The target is 7,8-dihydroneopterin aldolase from Pseudomonadota.

Target sequence: MKGVVTIKGLEPETVIGCYDWEREIKQRLVIDLAMTTDFSAAAKSDDLPDALDYAAISEHVIAFVEGTNFQLLEALSAAIATEIFQNWPVFQLRIDIDKPGAVKTASSVGVSLTVDRADVL

Starting antibody Fv, numbered sequentially along each chain: VH: QVQLVQSGAEVKKPGSSVKVSCKASGYTNTIKFISWVRQAPGQGLEWMGRIITLFDFPNYAQKFQGRVTITADKSTSTAYMELSSLRSEDTAVYYCARLGTSIDMPNTLVYWGQGTTVTVSS VL: QSVLTQPPSASGTPGQRVTISCSGSSSNIGRNGVNWYQQLPGTAPKLLIYDNNKRPRGVPDRFSGSKSGTSASLAISGLQSEDEADYYCAARDDPFIYTVFGGGIKLTVL

A model of the two together, with the target as the first chain:
């Protein structure tokens, strides 16, 4: 039984972007995760240890992103995917990263990555 | 099956640097994730750092921050670890290790190189 | 001074059951899977147990692992002379430290 565990609205602050001024400040990002995992054990047992630990994933992703300084959101999204696949039993991952206020005439710009574990590990 | 083959033993003077290589061989098609672990004579395993080769993105143990550089060359399937400002206490066997890829093996170093002995003596 | 604490040595006789312990904290063993490595003299470490209690292919079922709270155990039943080695526990230490090792335990088979 495969299902999707979602985490919406992670808000790390990190150095991101190509412009000289961007290299010197931290910008807030909004990150959504959708993680395909096997629900069978948790659905059967109703035990917390059998579930994907979305609290641990949230803490790790925030800490990881805040320690990076990528120029491109595409590169950051791929690095986040690698971190999740390396540490948790996730088959497929959708990552949406929004960079609010980066373009004056848009409320947000961003990237969306959908990737399978086999393509990364 | 993945095999990791490391460069040969080195003898170095204090204050110098050493660069150890780790080449994936056999069936492997890339080095995606390599960690470096060392072991001083008669002592335990000590994690030094790792690299995500796709992004050339290393992370280092705090103890080695500023002295260690971990890199990778995807075209040759080879990772490198360079340790600078060598001291006698850096005398150790240096291992590279690669993450297993199976869904049920989270954060598990499965494949290990044979080790490279580095001796730092004056 | 290891983040994960192991006794420095243990011993047993052939056929005996031996249990090797590893103590950690809520940021490592309490939250993350424990791996065990066997290191024969003069060789690289070999994965023995992963994710607390799972055996990779080729590891005999007389090796077993368990975890309770912030402590983990490796049990070796039917002890053999070839089991004489150093044994290390390992885990991730949240949020940044991808691997911490125990100090290692030297197992002697008498």

Every structure and every effect on binding described here is computed rather than measured.

Q: Is the heavy-chain I31F+K32Q+G100S variant expected to bind less well than the starting design?

A: No, better binding is predicted, and this variant becomes the baseline. Heavy-chain K32 rests against target V120 and L121; glutamine keeps the L121 contact and hydrogen-bonds to the V120 backbone. Heavy-chain S100 adds a backbone hydrogen bond to target Q86, while position 31 makes no lasting contact. The new bonds may explain the gain, though no mutation is tested alone.

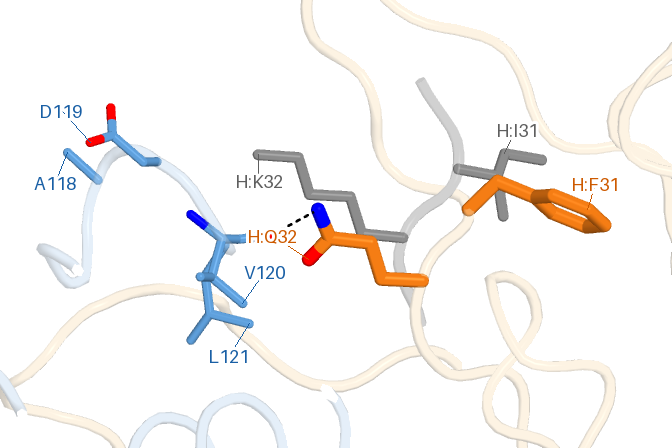
Heavy-chain K32Q+I31F near target A118, D119, V120 and L121, with old side chains gray, new ones orange and target residues blue. These views use one predicted model apiece and draw its polar contacts as dashes; some don't hold up in repeat predictions, and the text doesn't count them.

Q: Any binding penalty from heavy-chain T30D+T53A+S102D?

A: None is predicted, and no bonus either, so the baseline stays. Heavy-chain positions 30 and 53 remain out of contact. Aspartate at 102 gives up serine's backbone hydrogen bond to target R117 and, despite its opposite charge, only grazes that arginine.

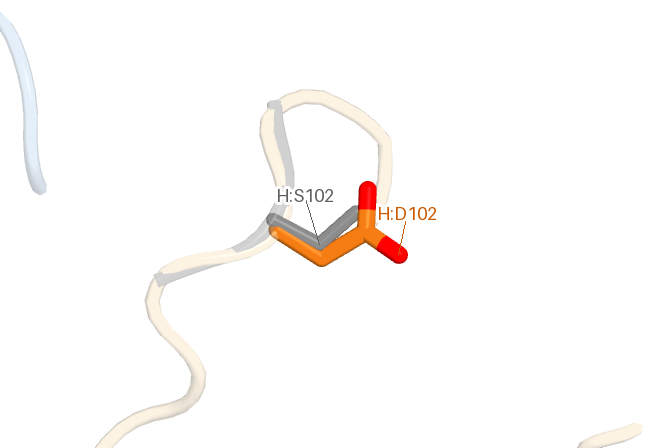
Heavy-chain S102D, with no target residue near enough to draw.

Q: What's the binding outcome of heavy-chain T101K with light-chain R92I+F96Y?

A: A predicted reduction. Heavy-chain positions 101 and 102 both lose their backbone hydrogen bonds to target R117, perhaps because lysine sits poorly near another positive charge. Light-chain I92 also loses arginine's contact with target W88, while Y96 still meets target A63.

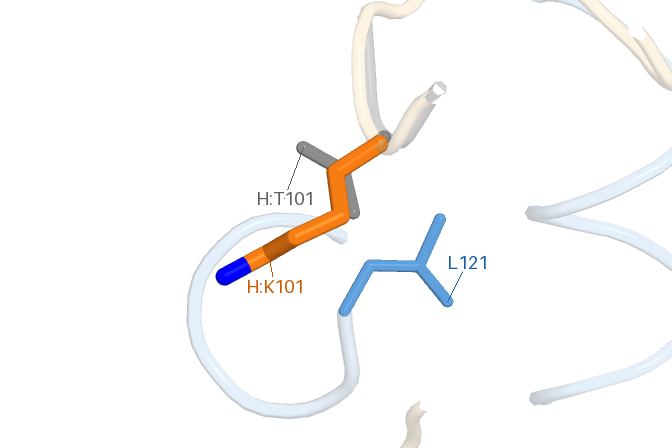
Heavy-chain T101K beside target L121.

Q: Is heavy-chain F57N+N107Y tolerated without loss of predicted affinity?

A: No, predicted affinity falls sharply. In the baseline, heavy-chain F57 lies against target F64 and T68, and heavy-chain N107 bonds backbone to backbone with target Q86. Polarity at 57 or bulk at 107 could be responsible, but the variant cannot be placed reliably on the target.

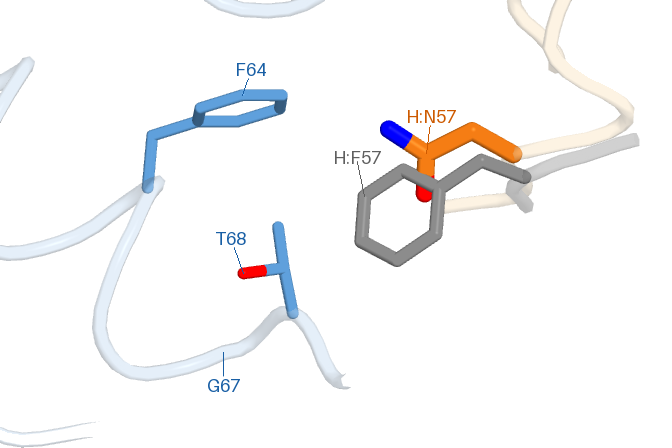
Heavy-chain F57N overlaid on the baseline pose, near target F64, G67 and T68.

Q: Does heavy-chain S102D with light-chain D94G reduce how well the binder holds on?

A: Yes, the modelled hold is reduced. Heavy-chain D102 again forfeits the bond to target R117. Light-chain G94 loses a faint contact with target A56, and light-chain R31 loses its salt bridge to target D53. Since S102D appeared earlier in a neutral variant, glycine loosening the light-chain loop may contribute.

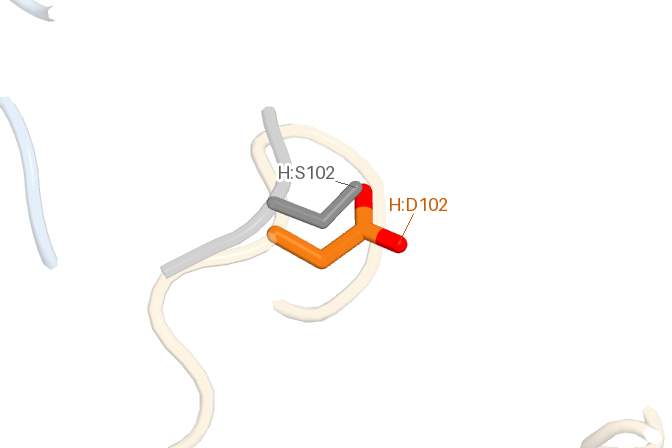
Heavy-chain S102D, with no target residue within drawing range.

Q: Is heavy-chain T30D+F33S with light-chain N32Y neutral for binding?

A: No, it is predicted to be beneficial and becomes the baseline. Light-chain Y32 reaches target A56, which the shorter asparagine does not, and light-chain R92 gains a hydrogen bond to target H60. These gains may outweigh the heavy-chain losses, which include F33's packing against target T82 and Q86 and S100's bond to Q86. Heavy-chain D30 stays out of contact.

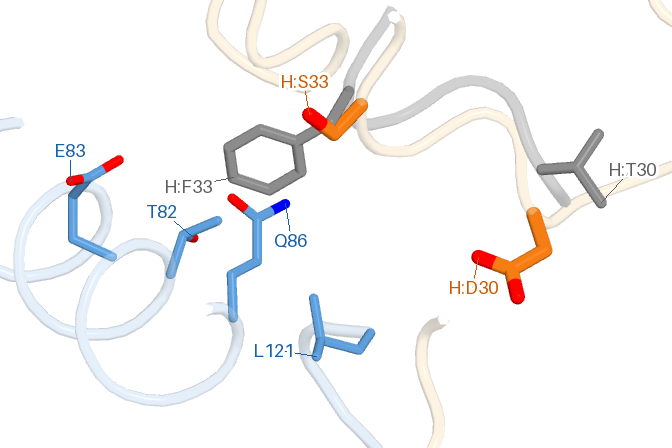
Heavy-chain F33S+T30D with target T82, E83, Q86 and L121.

Q: Is weaker binding expected from heavy-chain I52L with light-chain R31L?

A: Yes, weaker binding is predicted. Light-chain R31 forms salt bridges with target D53 and E59; leucine still meets target A56 and E59 but offers this acidic patch no charge. Heavy-chain L52 loses isoleucine's close fit against target T82 and E83, and the salt bridge from heavy-chain R50 to E83 disappears.

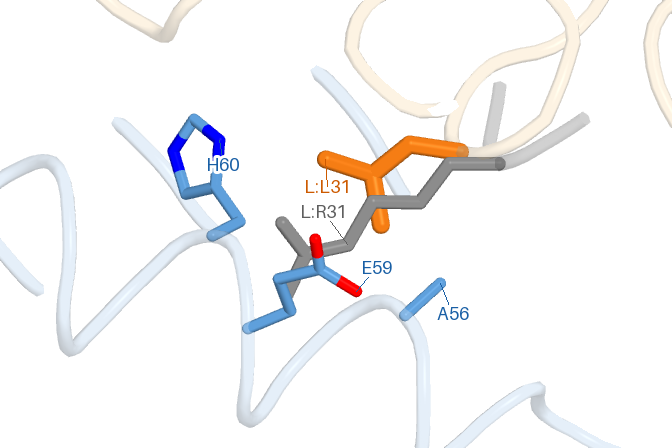
Light-chain R31L near target A56, E59 and H60, with the old binder overlaid on the new pose.

Q: Any binding penalty from heavy-chain Q32R+S33H+F57A?

A: Yes, a predicted penalty. Heavy-chain R32 loses glutamine's bond to the target V120 backbone, and H33 only brushes the target. Alanine at 57 seems too short to reach target F64 and T68. The binder shifts, and heavy-chain R50 parts from target E83.

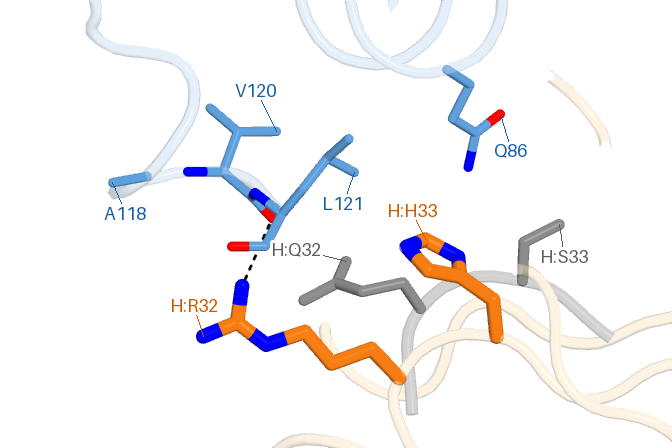
Heavy-chain Q32R+S33H with target Q86, A118, V120 and L121.

Q: What's the binding outcome of heavy-chain F57V with light-chain F96L?

A: A predicted improvement, making this the baseline. Heavy-chain V57 keeps contact with target F64 and trades target T68 for F70. Light-chain L96 covers target H60, A63 and F64 as phenylalanine did. Heavy-chain I52 now reaches F64 too, and light-chain R92 bonds to target N87. Smaller side chains that remain hydrophobic may let the loops settle better.

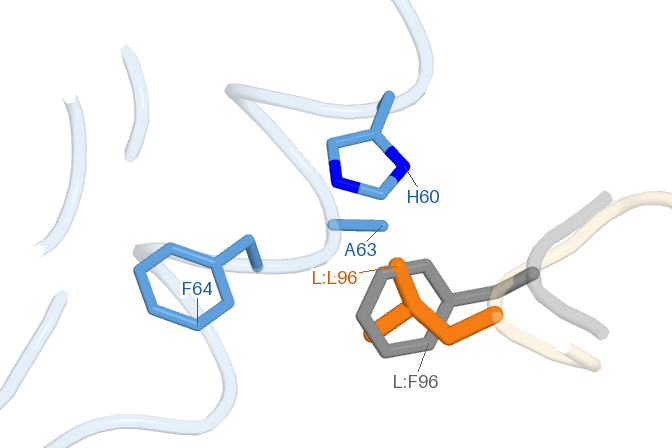
Light-chain F96L beside target H60, A63 and F64.

Q: Is heavy-chain R50T+N107D tolerated without loss of predicted affinity?

A: No, the predicted loss is large, and the variant's placement is too uncertain to read contacts from. Threonine cannot reproduce heavy-chain R50's salt bridge to target E83, and aspartate adds charge where heavy-chain N107 pairs backbones with target Q86. Either could matter.

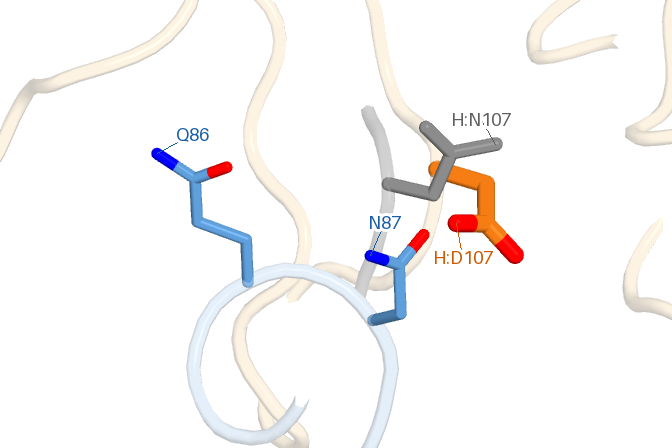
Heavy-chain N107D overlaid on the baseline pose, near target Q86 and N87.

Q: Does heavy-chain R50M+I52V+S102R loosen the binder's hold?

A: Yes, the computed hold is greatly reduced, and the binder shifts. Uncharged heavy-chain M50 loses the salt bridge to target E83, the shorter valine at 52 no longer reaches target F64 or E83, and arginine at 102 loses the bond to target R117. Their shares of the damage cannot be separated.

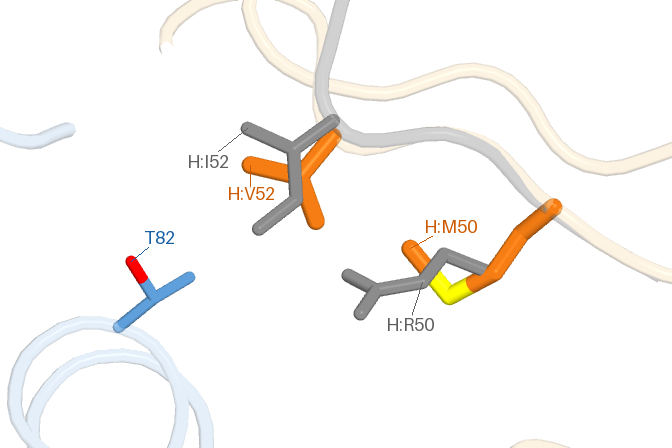
Heavy-chain I52V+R50M near target T82, with the old binder overlaid on the new pose.

Q: Is heavy-chain F55L+S102N with light-chain Y98K a neutral change?

A: No, it is predicted to be highly detrimental. Heavy-chain L55 keeps target A78 and A79 but loses F70, and heavy-chain N102 drops the bond to target R117. Light-chain Y98 lies against target H60 and hydrogen-bonds to target E83; lysine does neither, suggesting that opposite charge cannot replace tyrosine's fit.

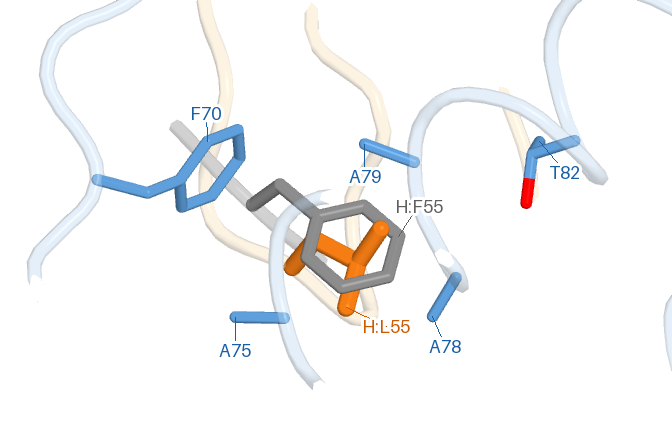
Heavy-chain F55L among target F70, A75, A78, A79 and T82.

Q: Is weaker binding expected from heavy-chain P106Y with light-chain L96I+Y98R?

A: Yes, binding is predicted to be weaker. Heavy-chain Y106 extends proline's contact with target N87 to W88 and P89. However, light-chain I96 only skims target H60, and light-chain R98, like lysine, loses tyrosine's contacts. The light-chain losses plausibly outweigh the added packing.

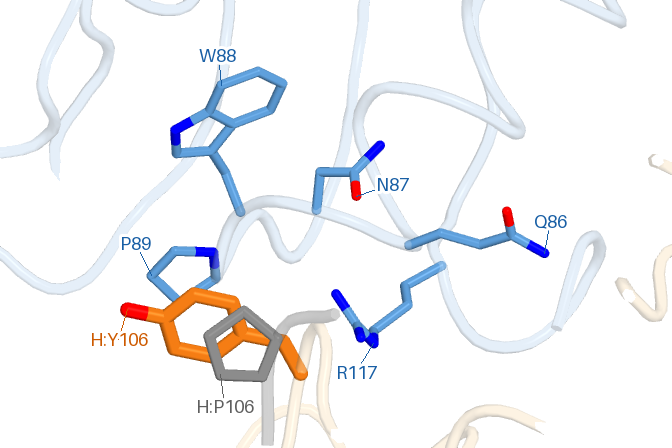
Heavy-chain P106Y with target Q86, N87, W88, P89 and R117.

Q: Any binding penalty from heavy-chain T101M+I103W with light-chain R31Y?

A: Yes, a large predicted penalty. Heavy-chain M101 keeps threonine's contacts and adds target Q86, while heavy-chain W103 trades target V90 for W88. Their bulk may disturb the intervening S102, which loses its bond to target R117. Light-chain Y31 gives up the salt bridges to target D53 and E59, another likely cost.

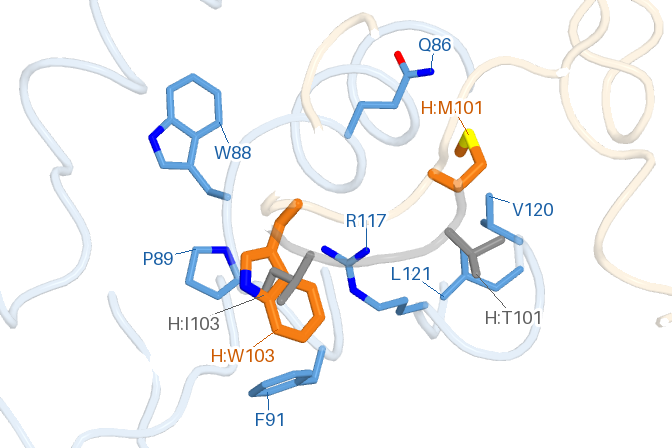
Heavy-chain I103W+T101M near target W88, P89, F91, R117 and L121, with the old binder overlaid on the new pose.

Q: What's the binding outcome of heavy-chain T53A+S102D with light-chain I97G?

A: A steep predicted reduction. Heavy-chain D102 loses the bond to target R117, but the other mutated positions have no stable contact before or after, so direct contacts hardly explain the size. Both heavy-chain mutations appeared in a neutral variant on an earlier baseline, which suggests that glycine unsettles the light-chain loop.

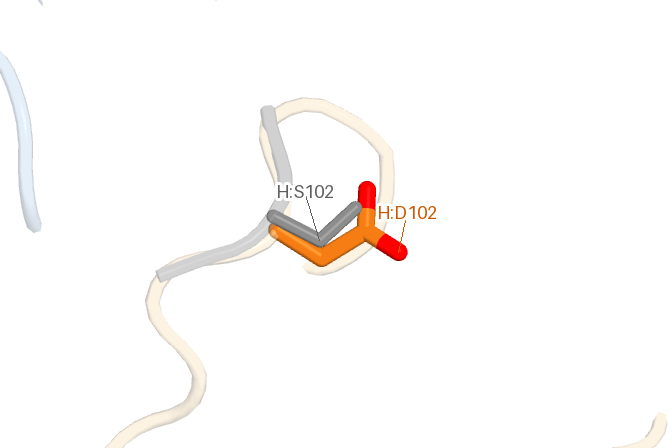
Heavy-chain S102D, with no target residue close enough to show.

Q: Is heavy-chain S33T with light-chain Y32F+D94T tolerated without loss of predicted affinity?

A: Yes, predicted affinity is about unchanged, and the baseline stays. Heavy-chain T33 keeps serine's hydrogen bond to target Q86, and light-chain F32 still meets target A56, so tyrosine's hydroxyl looks dispensable. Light-chain T94 removes a negative charge near target E59 without evident benefit.

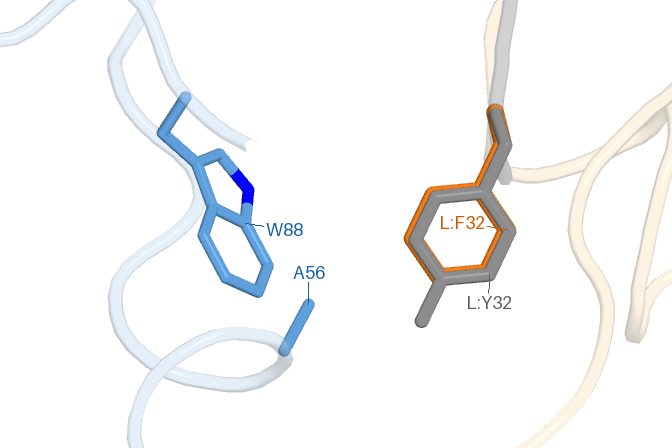
Light-chain Y32F beside target A56 and W88.

Q: Does heavy-chain I103L with light-chain L96D reduce the binder's hold?

A: Yes, the expected hold is reduced. Heavy-chain L103 retains isoleucine's contacts with target P89, V90, F91 and R117. Light-chain D96 keeps target A63 but loses H60 and F64, making charge on this largely hydrophobic patch the likelier cause.

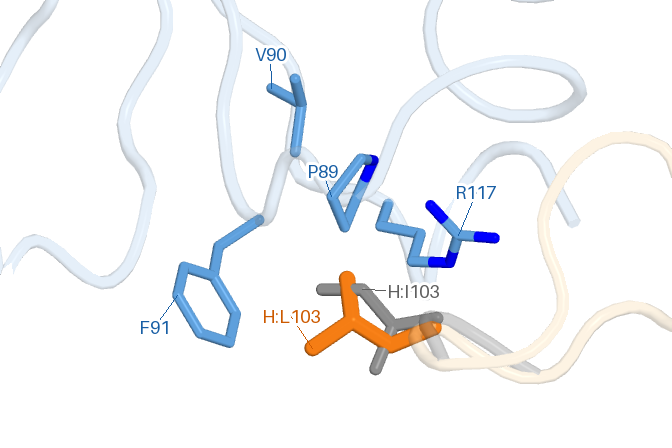
Heavy-chain I103L against target P89, V90, F91 and R117.

The best design carries heavy-chain T30D+I31F+K32Q+F33S+F57V+G100S and light-chain N32Y+F96L. It is predicted to bind far better than the start, with a confidently modelled interface.

Final sequence: VH: QVQLVQSGAEVKKPGSSVKVSCKASGYTNDFQSISWVRQAPGQGLEWMGRIITLFDVPNYAQKFQGRVTITADKSTSTAYMELSSLRSEDTAVYYCARLSTSIDMPNTLVYWGQGTTVTVSS VL: QSVLTQPPSASGTPGQRVTISCSGSSSNIGRYGVNWYQQLPGTAPKLLIYDNNKRPRGVPDRFSGSKSGTSASLAISGLQSEDEADYYCAARDDPLIYTVFGGGIKLTVL

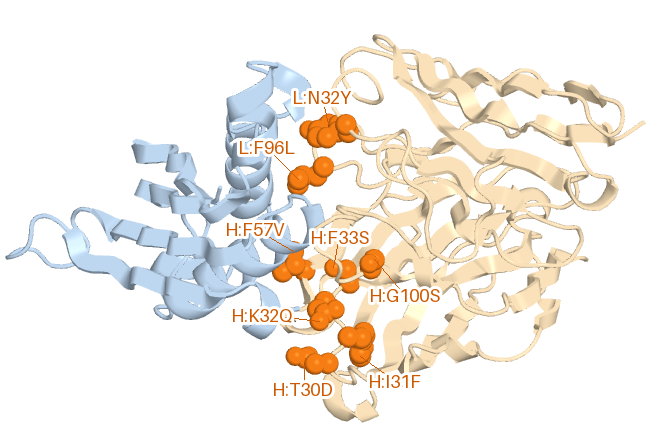
The final complex, with the target pale blue, the binder pale orange and side chains that differ from the start as orange spheres.

The predictions favor arginine facing the target's acidic residues: heavy-chain R50 at target E83, and light-chain R31 at target D53 and E59. Around target F64 and F70 they favor hydrophobic side chains, namely heavy-chain I52, F55 and V57 and light-chain L96. They also favor tyrosine at light-chain 98 against target H60 and E83, and an aromatic ring at light-chain 32 against target A56.

Elsewhere on the heavy chain, the favored design hydrogen-bonds through Q32 to the target V120 backbone and through a small hydroxyl side chain at 33 to target Q86. Heavy-chain T101 and S102 make backbone bonds to target R117, as heavy-chain N107 does to target Q86, while hydrophobic heavy-chain I103 covers target P89 to F91.

Because mutations come in groups, individual preferences remain inferences. The predictions argue against removing either arginine, placing charge at light-chain 96 or 98, using alanine or asparagine at heavy-chain 57, enlarging heavy-chain 101 and 103 together, replacing heavy-chain N107, or putting glycine at light-chain 94 or 97.